# Mutations at an antibody interface with a Rhodanobacteraceae phosphatase-like protein

A histidine stands out from a loop near the target's amino terminus, at the edge of a site that mixes acidic side chains with nonpolar patches. The target is a beta-lactamase hydrolase-like, phosphatase-like domain-containing protein from Rhodanobacteraceae, possibly a single domain of it, and the binder is an antibody Fv. All structures and outcomes here come from computational prediction, not experiment.

Target: MNAYLPHQCCPENRLFCGGQPDEAQLADFAAAHPGGCVINLRPASETGDWDEAAVAKRLGLAYASVPVAGPQDLTQANAAAFARALEAHRGSPMLIHCATGQRVGALLALKAAWVDGCGTADALVAGRSGGLTALEPQVLDLLSRR

Starting design: VH: QVQLQESGPGLVKPSETLSLTCTVSGGSISSRDYRWGWIRQPPGKGLEWIGSISYSGGKYYNPSLKSRVTISVDTSKNQFSLKMNSMTAADTAVYYCARVLRYIVRGGRLYNLNAFDYWGQGTLVTVSS VL: QSALTQPPSVSGAPGQRVAISCTGSSAIFEGNGGVHWYQQLPRTAPKLLIYGDDERPSGVPDRFSGSQSGTSASLVITGLQPEDEADYFCQSLDAWNAYGVFGTGTKVTVL

Here is the predicted structure of the unmutated complex.
Amino acid sequence: MNAYLPHQCCPENRLFCGGQPDEAQLADFAAAHPGGCVINLRPASETGDWDEAAVAKRLGLAYASVPVAGPQDLTQANAAAFARALEAHRGSPMLIHCATGQRVGALLALKAAWVDGCGTADALVAGRSGGLTALEPQVLDLLSRR
Amino acid sequence: QVQLQESGPGLVKPSETLSLTCTVSGGSISSRDYRWGWIRQPPGKGLEWIGSISYSGGKYYNPSLKSRVTISVDTSKNQFSLKMNSMTAADTAVYYCARVLRYIVRGGRLYNLNAFDYWGQGTLVTVSS
Amino acid sequence: QSALTQPPSVSGAPGQRVAISCTGSSAIFEGNGGVHWYQQLPRTAPKLLIYGDDERPSGVPDRFSGSQSGTSASLVITGLQPEDEADYFCQSLDAWNAYGVFGTGTKVTVL
């Protein structure tokens, strides 16, 4: 299977986590995974005039946005919004991305802890399975406060 | 061998918009293997990445500059461009365009590399009234 | 964004070894394709010297080598030659935005 994302991790079957794809990579995903969904964690201000939602629509992909601009957006509300986006597309192939993949890993960890009720160790395992590396110290700090 | 050449005005008035173009020869701007970037260097100082773009999407901007920077591609001319509005004296610098190696494969995995493997000669842009 | 810190200058006699450090945070050094190094001769554009921590582009002499460990990277020049007198910059990616963060630069002087 070709990689659809830079820094791609597959924590579950048909769940692809990583950094920013281009249109050709989105097209590859759409062709291999009909009925797939894109979940984008980059705020629109981060990408300028790149309209990923329009690209996804043209390719027949469902599209959701859970914007995380910086550490201030690693919140219980956004972990819950991320969880709702995952549940809304349960059973579909999913391509979840930010710029580097680190925010995806971070939200997977925070969802595991704050939404699913996992302990810190299991939450970090969930994050790492989605590609969490560079942002792990920030996630650990957040989990130690709760 | 790919070559990059910057073109545009060498003098810009304060508060106005800088518009630079980079012409790519010896290779296609539409390659999936590359991004196209802008870097600047104030006289006697270090390098600062402005931003980059791939032909088919995926734009990256320096967060400190993103509110006033637009990078675009014109495939019919094999060119990419930089617009930077609200110029000030602090923006006086040599501006470089460069080709970006996007990815490296290590252990069967794809990683962002984002190395600048070919650079233009640079063009000095002075911001003065 | 976080700067990559380099010593402002290093010097050596012809034939000697010099090393240039590049130090940053884990947010810059993890989850990416590695650290890159550029040589900038006076009044010229930078040239890619090392990429991905330790890879040399075709045409770069093997007296240039790179390494990375933890939150630090190093460029080593062995057999220092007069033409190596230049500014050297490291570069890596920001973990949040995937843009290039350049080091502060090091001037190498050949005595």

Numbering is sequential along each chain. Antibody residues are marked heavy or light, and all others belong to the target. Initially, heavy CDR-H3 lies along Pro6 and His7, heavy Arg32, Lys59 and Arg102 pair with aspartates, and light Trp96 rests among Ala69, Gly70, Pro71, Leu74, Arg103 and Leu135. Each candidate is made from, and compared with, the best design so far.

## Heavy lysine 59 to threonine

This CDR-H2 mutation is predicted to stabilize the complex. The lysine's salt bridge with Asp49 gives way to hydrogen bonds from the threonine's backbone to Arg42 and from its side chain to the Thr47 backbone. Heavy Ser54 and Ser56 also gain contacts with Asp22 and Glu23, suggesting that a short polar residue lets the loop settle closer. The threonine is carried forward.

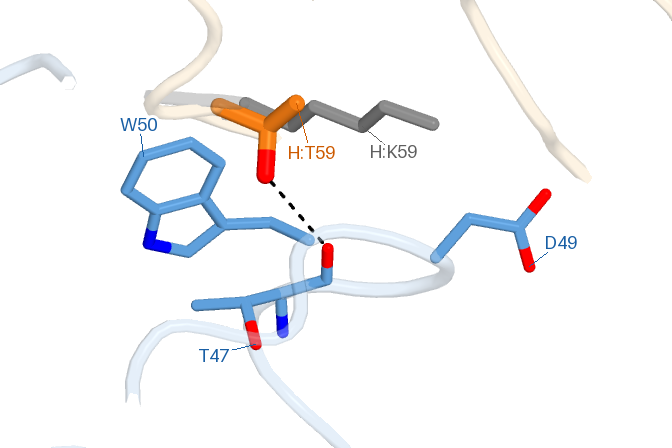
Heavy lysine 59 to threonine near Thr47, Asp49 and Trp50, with the old side chain gray, the new one orange and the target blue. Throughout, dashed lines are the polar contacts of just the one model drawn; the text goes by what most predictions agree on, which may be fewer bonds.

## Heavy tyrosine 61 to histidine, light tryptophan 96 to tyrosine

Predicted affinity decreases sharply. In CDR-H2, heavy His61 loses the tyrosine's packing against Thr47. The pose shifts, and light Tyr96 in CDR-L3 lies against Glu46 and Thr47, away from the tryptophan's pocket. The smaller, more polar ring may fill that pocket poorly, though either mutation could be responsible.

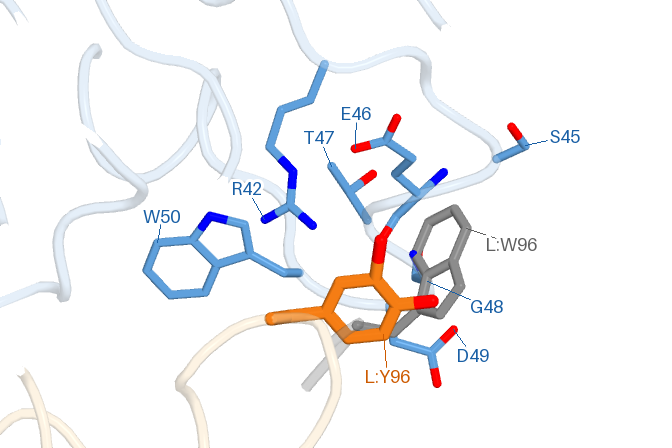
Light tryptophan 96 to tyrosine near Arg42 and Ser45 through Trp50, with the old binder laid onto the new pose.

## Heavy glycine 58 to serine, heavy threonine 59 to lysine

The modelled interaction gets weaker. Heavy Ser58 packs against Trp50, which the glycine only grazed, while the restored lysine trades the threonine's hydrogen bonds for the Asp49 salt bridge. Neighboring contacts with Asp22 and Glu23 disappear. This agrees with a preference for threonine, although the serine may contribute.

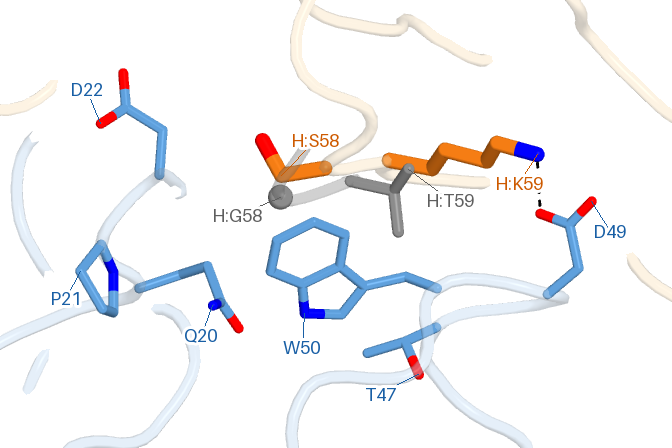
Heavy glycine 58 to serine and threonine 59 to lysine near Gln20, Asp49 and Trp50.

## Heavy tyrosine 111 to lysine, light aspartate 94 to leucine

Together these are predicted to destabilize the complex severely, leaving no reliable pose. Heavy Tyr111 in CDR-H3 had packed against His7, a contact that a flexible, charged chain may reproduce poorly. Light Asp94 hardly reaches Thr100, but it could help shape CDR-L3.

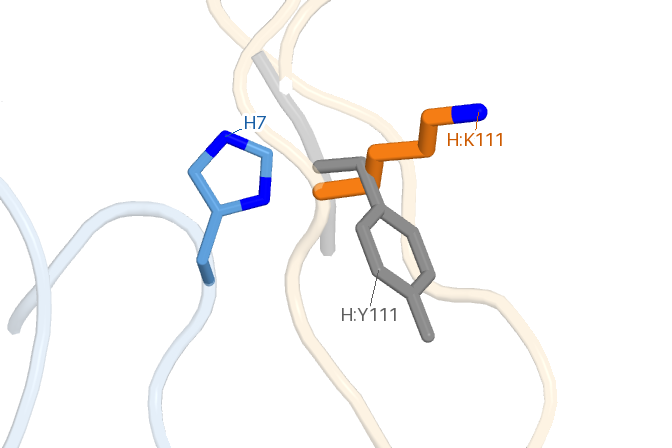
Heavy tyrosine 111 to lysine beside His7.

## Heavy glycine 58 to arginine, heavy tyrosine 103 to proline, light glutamate 30 to glutamine

Predicted affinity falls steeply, and the antibody cannot be placed with confidence. Arginine may crowd the space beside Gln20 and Trp50. Proline constrains CDR-H3 and removes a tyrosine that packed on Pro6 and hydrogen-bonded to Gln25. The CDR-L1 change, next to Ala134, is chemically milder, but the three effects cannot be separated.

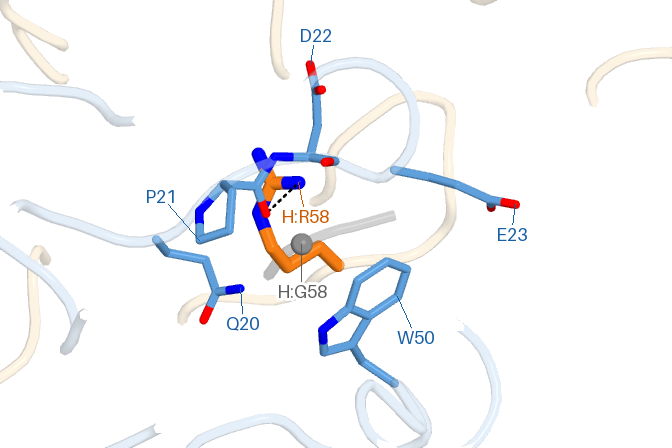
Heavy glycine 58 to arginine near Gln20 through Glu23 and Trp50.

## Heavy glycine 58 to proline, heavy arginine 102 to glutamine

The modelled interaction gets stronger. Heavy Pro58 packs against Gln20 and Trp50, where its compact ring plausibly adds nonpolar contact while stiffening CDR-H2. In CDR-H3, heavy Gln102 gives up the arginine's bonds to Asp22 and Gln25, but heavy Arg32 switches from Asp28 to Asp22, perhaps compensating. Both mutations are kept.

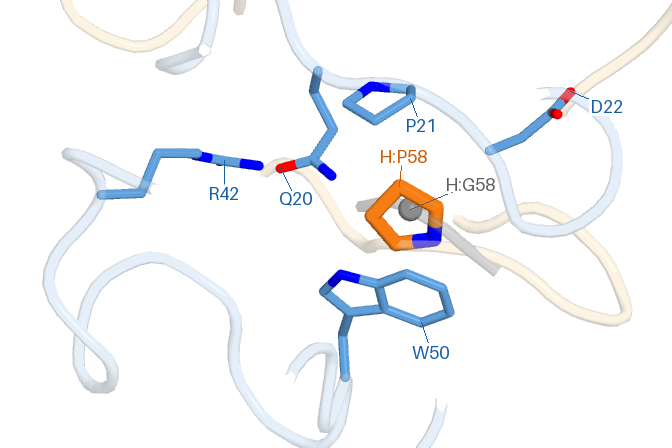
Heavy glycine 58 to proline near Gln20, Pro21, Arg42 and Trp50.

## Light alanine 98 to asparagine

Predicted affinity is essentially unchanged. This CDR-L3 position shifts its packing from Ala99 to Thr100, and a few heavy-chain contacts lapse. The amide finds no hydrogen-bond partner on the target and seems merely tolerated, so the alanine stays.

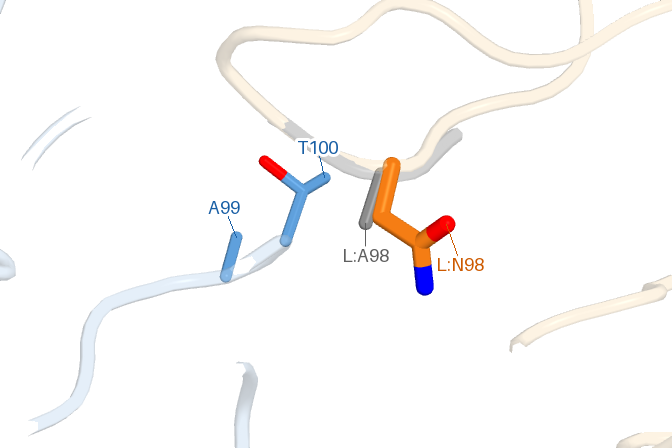
Light alanine 98 to asparagine beside Ala99 and Thr100.

## Heavy arginine 32 to phenylalanine, heavy asparagine 112 to leucine, light aspartate 94 to asparagine, light tryptophan 96 to isoleucine

This candidate is predicted to be far less stable and has no dependable pose. Phenylalanine cannot maintain the CDR-H1 salt bridge with Asp22, and isoleucine lacks the broad ring that spanned Pro71, Leu74 and Leu135. The other mutations alter residues beside Pro6 and Thr100, so no single cause can be assigned.

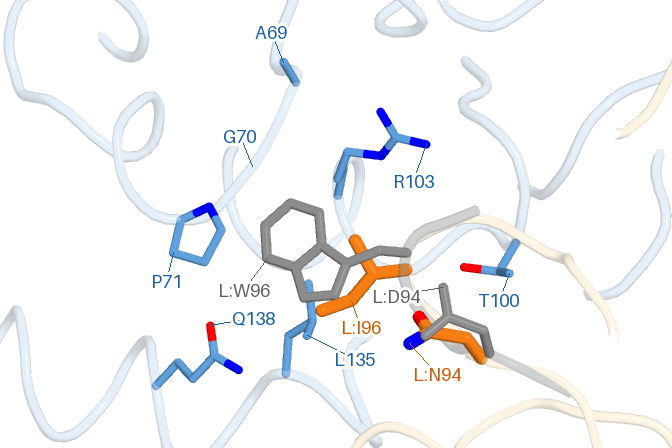
Light tryptophan 96 to isoleucine and aspartate 94 to asparagine near Pro71, Thr100, Arg103 and Leu135, with the variant laid onto the earlier pose.

## Heavy leucine 110 to isoleucine, light alanine 98 to valine

The modelled interaction becomes much weaker. In CDR-H3, heavy Ile110 retains the Pro6 contact and the backbone bond with His7 but loses Ala3, while light Val98 still packs on Ala99. Branching close to the backbone may strain either loop, but the contacts do not explain so large a loss.

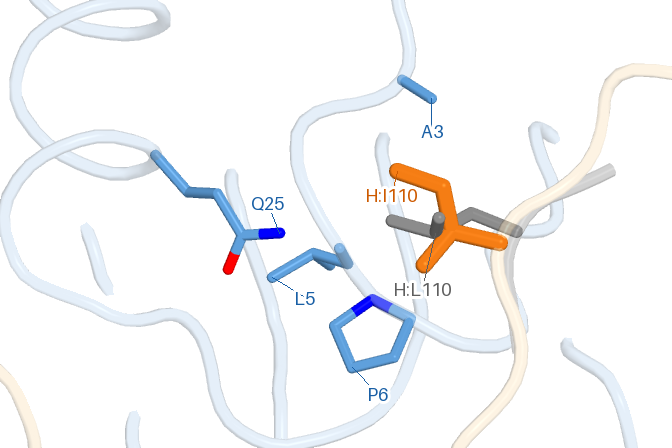
Heavy leucine 110 to isoleucine near Ala3, Leu5, Pro6 and Gln25.

## Heavy tyrosine 103 to glycine, light asparagine 97 to glutamate

A large decrease in affinity is predicted. Glycine abandons the tyrosine's contacts with Pro6 and Gln25. In CDR-L3, light Glu97 presses a negative charge against Glu46, which the neutral asparagine only brushed. Lost packing and charge repulsion are both plausible causes.

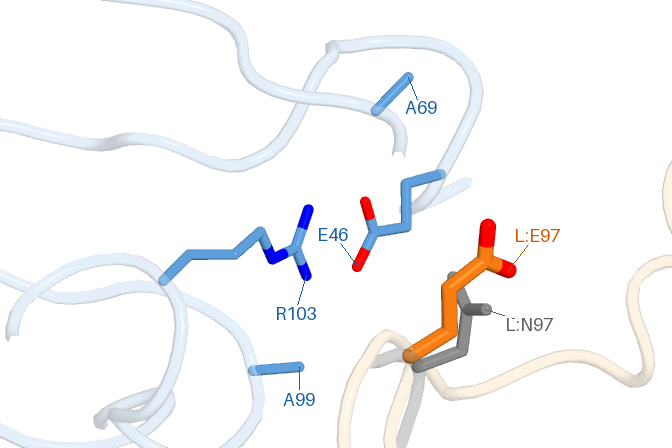
Light asparagine 97 to glutamate near Glu46, Ala69, Ala99 and Arg103.

## Heavy proline 58 to lysine

This single mutation is predicted to destabilize the complex greatly, and no trustworthy pose remains. The proline's fit against Gln20 and Trp50 apparently cannot be replaced by a long, charged chain, which would also loosen the loop and sit near Arg42.

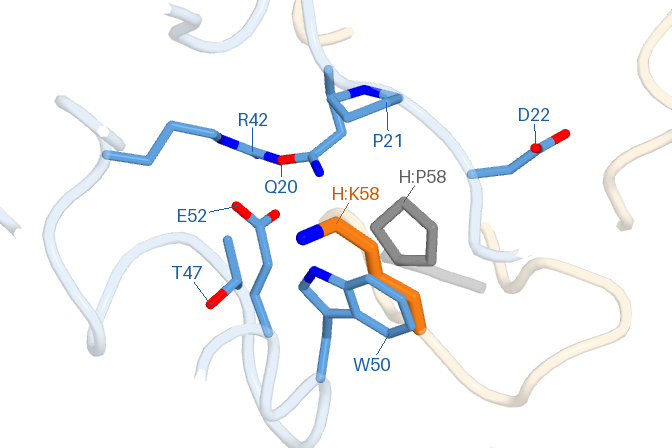
Heavy proline 58 to lysine near Gln20, Arg42 and Trp50, with the variant laid onto the earlier pose.

## Heavy arginine 35 to tyrosine, heavy glycine 107 to arginine, light glutamate 30 to methionine, light alanine 98 to glycine

Predicted affinity increases. Heavy Tyr35 in CDR-H1 just reaches Asp22, and heavy Arg107 in CDR-H3 makes no lasting contact. Light Met30 drops the glutamate's packing on Thr133 and Ala134, while light Gly98 only skims Ala99 and Thr100. The benefit may be indirect, since heavy Asn112 and light Phe29 gain contacts with His7. All four mutations are carried forward.

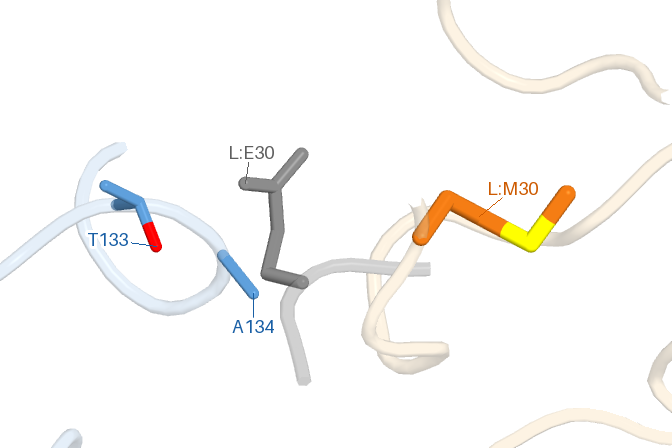
Light glutamate 30 to methionine beside Thr133 and Ala134.

## Light asparagine 32 to proline, light aspartate 53 to asparagine, light leucine 93 to valine

These mutations are predicted to stabilize the complex. Light Pro32 in CDR-L1 grazes His7, light Asn53 in CDR-L2 stays clear of the target, and light Val93 in CDR-L3 withdraws from faint contacts with His7 and Thr100. Light Phe29 now also packs on Thr100 and Ala134, perhaps because its surroundings have been reshaped. This candidate becomes the best design so far.

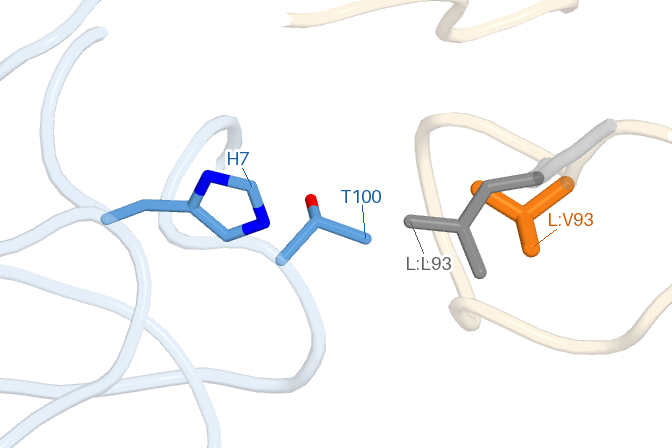
Light leucine 93 to valine near His7 and Thr100.

## Heavy proline 58 to glycine, heavy threonine 59 to lysine, heavy leucine 110 to proline, light phenylalanine 29 to isoleucine

The modelled interaction weakens greatly. The CDR-H2 reversions restore the Asp49 salt bridge but forfeit the Gln20 and Trp50 packing and the bonds to Arg42 and Thr47. Heavy Pro110 keeps Ala3 and His7 but loses Pro6, and light Ile29 holds none of the phenylalanine's contacts. The damage may well be cumulative.

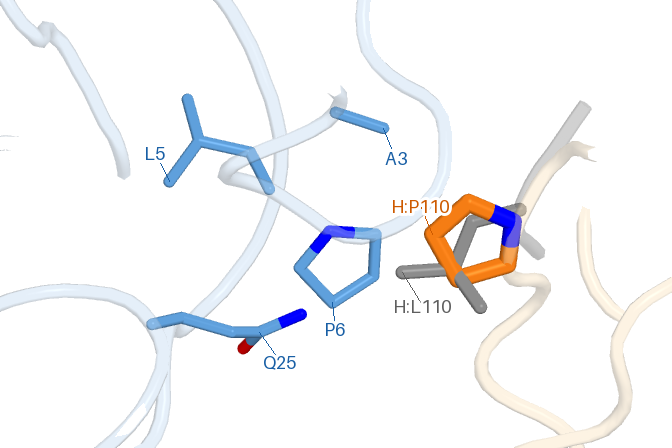
Heavy leucine 110 to proline near Ala3, Leu5, Pro6 and Gln25.

## Heavy tyrosine 60 to aspartate, heavy glycine 108 to aspartate, light isoleucine 28 to threonine

Predicted affinity decreases. Heavy Asp60 in CDR-H2 exchanges packing on Ala99 for a salt bridge with Arg42, while heavy Thr59 loses its bonds to Arg42 and Thr47. Heavy Asp108 in CDR-H3 finds no partner, and light Thr28 in CDR-L1 moves from the edge of Ala134 onto Leu135. The new ion pair may disrupt more than it adds.

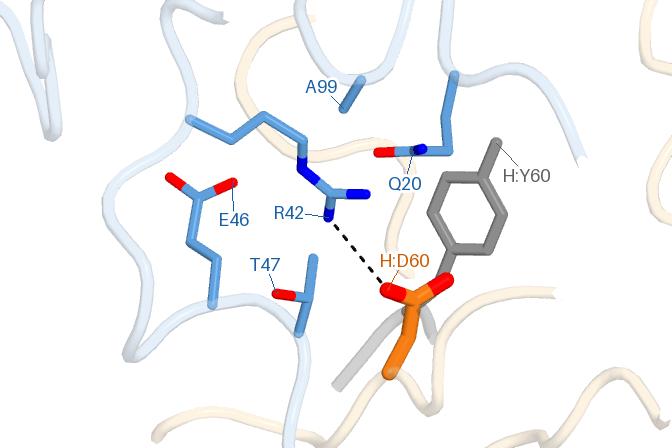
Heavy tyrosine 60 to aspartate near Gln20, Arg42, Thr47 and Ala99.

## Heavy proline 58 to isoleucine, light phenylalanine 29 to isoleucine, light asparagine 97 to arginine, light glycine 98 to aspartate

The complex is predicted to be strongly destabilized. Light Arg97 forms a salt bridge with Glu46 and bonds to the Ala69 backbone, but approaches the like charge of Arg103. Light Asp98 packs on Thr100. Heavy Ile58 keeps Trp50 but loses Gln20, and light Ile29 again falls out of contact. Repulsion and lost packing probably outweigh the added bonds.

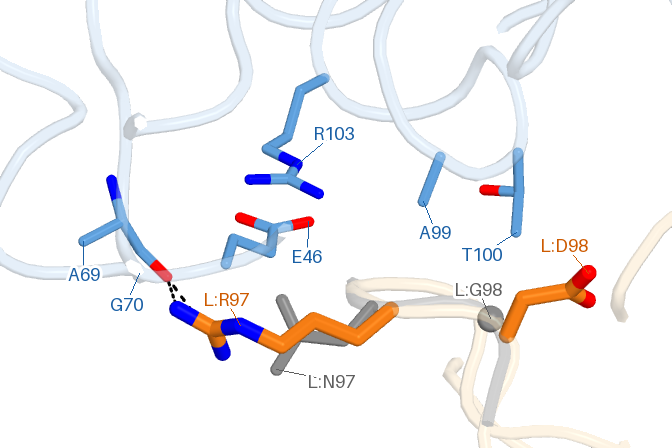
Light asparagine 97 to arginine and glycine 98 to aspartate near Glu46, Ala69, Thr100 and Arg103.

## The resulting design

The best design overall is the candidate that introduced light Pro32, Asn53 and Val93. It also carries heavy Tyr35, Pro58, Thr59, Gln102 and Arg107, and light Met30 and Gly98. Its interface is modelled with confidence, and its predicted affinity is far above that of the starting design.

Final design: VH: QVQLQESGPGLVKPSETLSLTCTVSGGSISSRDYYWGWIRQPPGKGLEWIGSISYSGPTYYNPSLKSRVTISVDTSKNQFSLKMNSMTAADTAVYYCARVLQYIVRRGRLYNLNAFDYWGQGTLVTVSS VL: QSALTQPPSVSGAPGQRVAISCTGSSAIFMGPGGVHWYQQLPRTAPKLLIYGNDERPSGVPDRFSGSQSGTSASLVITGLQPEDEADYFCQSVDAWNGYGVFGTGTKVTVL

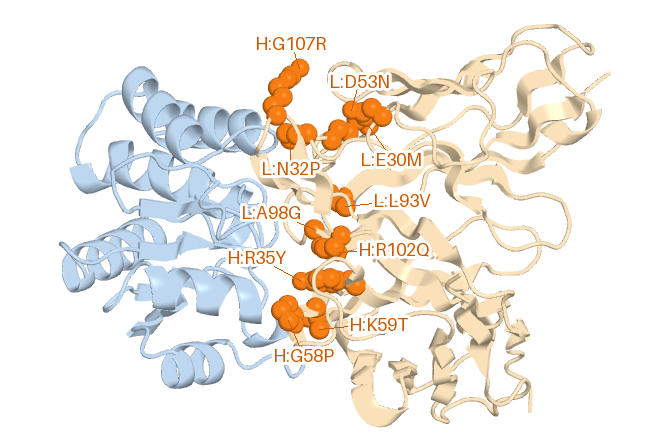
The whole final complex, with the target pale blue, the binder pale orange and side chains that differ from the start as orange spheres.

## What this target wants from a binder

The predictions favor close packing supported by backbone hydrogen bonds. In CDR-H2, they favor compact, rigid heavy Pro58 against Gln20 and Trp50, followed by short, polar heavy Thr59 bonding to Arg42 and Thr47. Lysine fares worse at both positions, the only preferences isolated by single mutations.

The remaining evidence comes from combined mutations and is less certain. It favors a large aromatic, light Trp96, in the pocket around Pro71, Leu74, Arg103 and Leu135, and another, light Phe29, across His7, Thr100 and Ala134. The Pro6 and His7 segment is held by the rings of heavy Tyr103 and Tyr111, together with heavy Leu110 and Asn112, which pack and make backbone bonds. Heavy Arg32 supplies a positive charge for Asp22 and Asp28, and heavy Tyr60 covers Ala99.

The predictions argue against shrinking these aromatics, and against either charge at light position 97, between Glu46 and Arg103. They also discourage adding a salt bridge at the expense of existing packing or hydrogen bonds.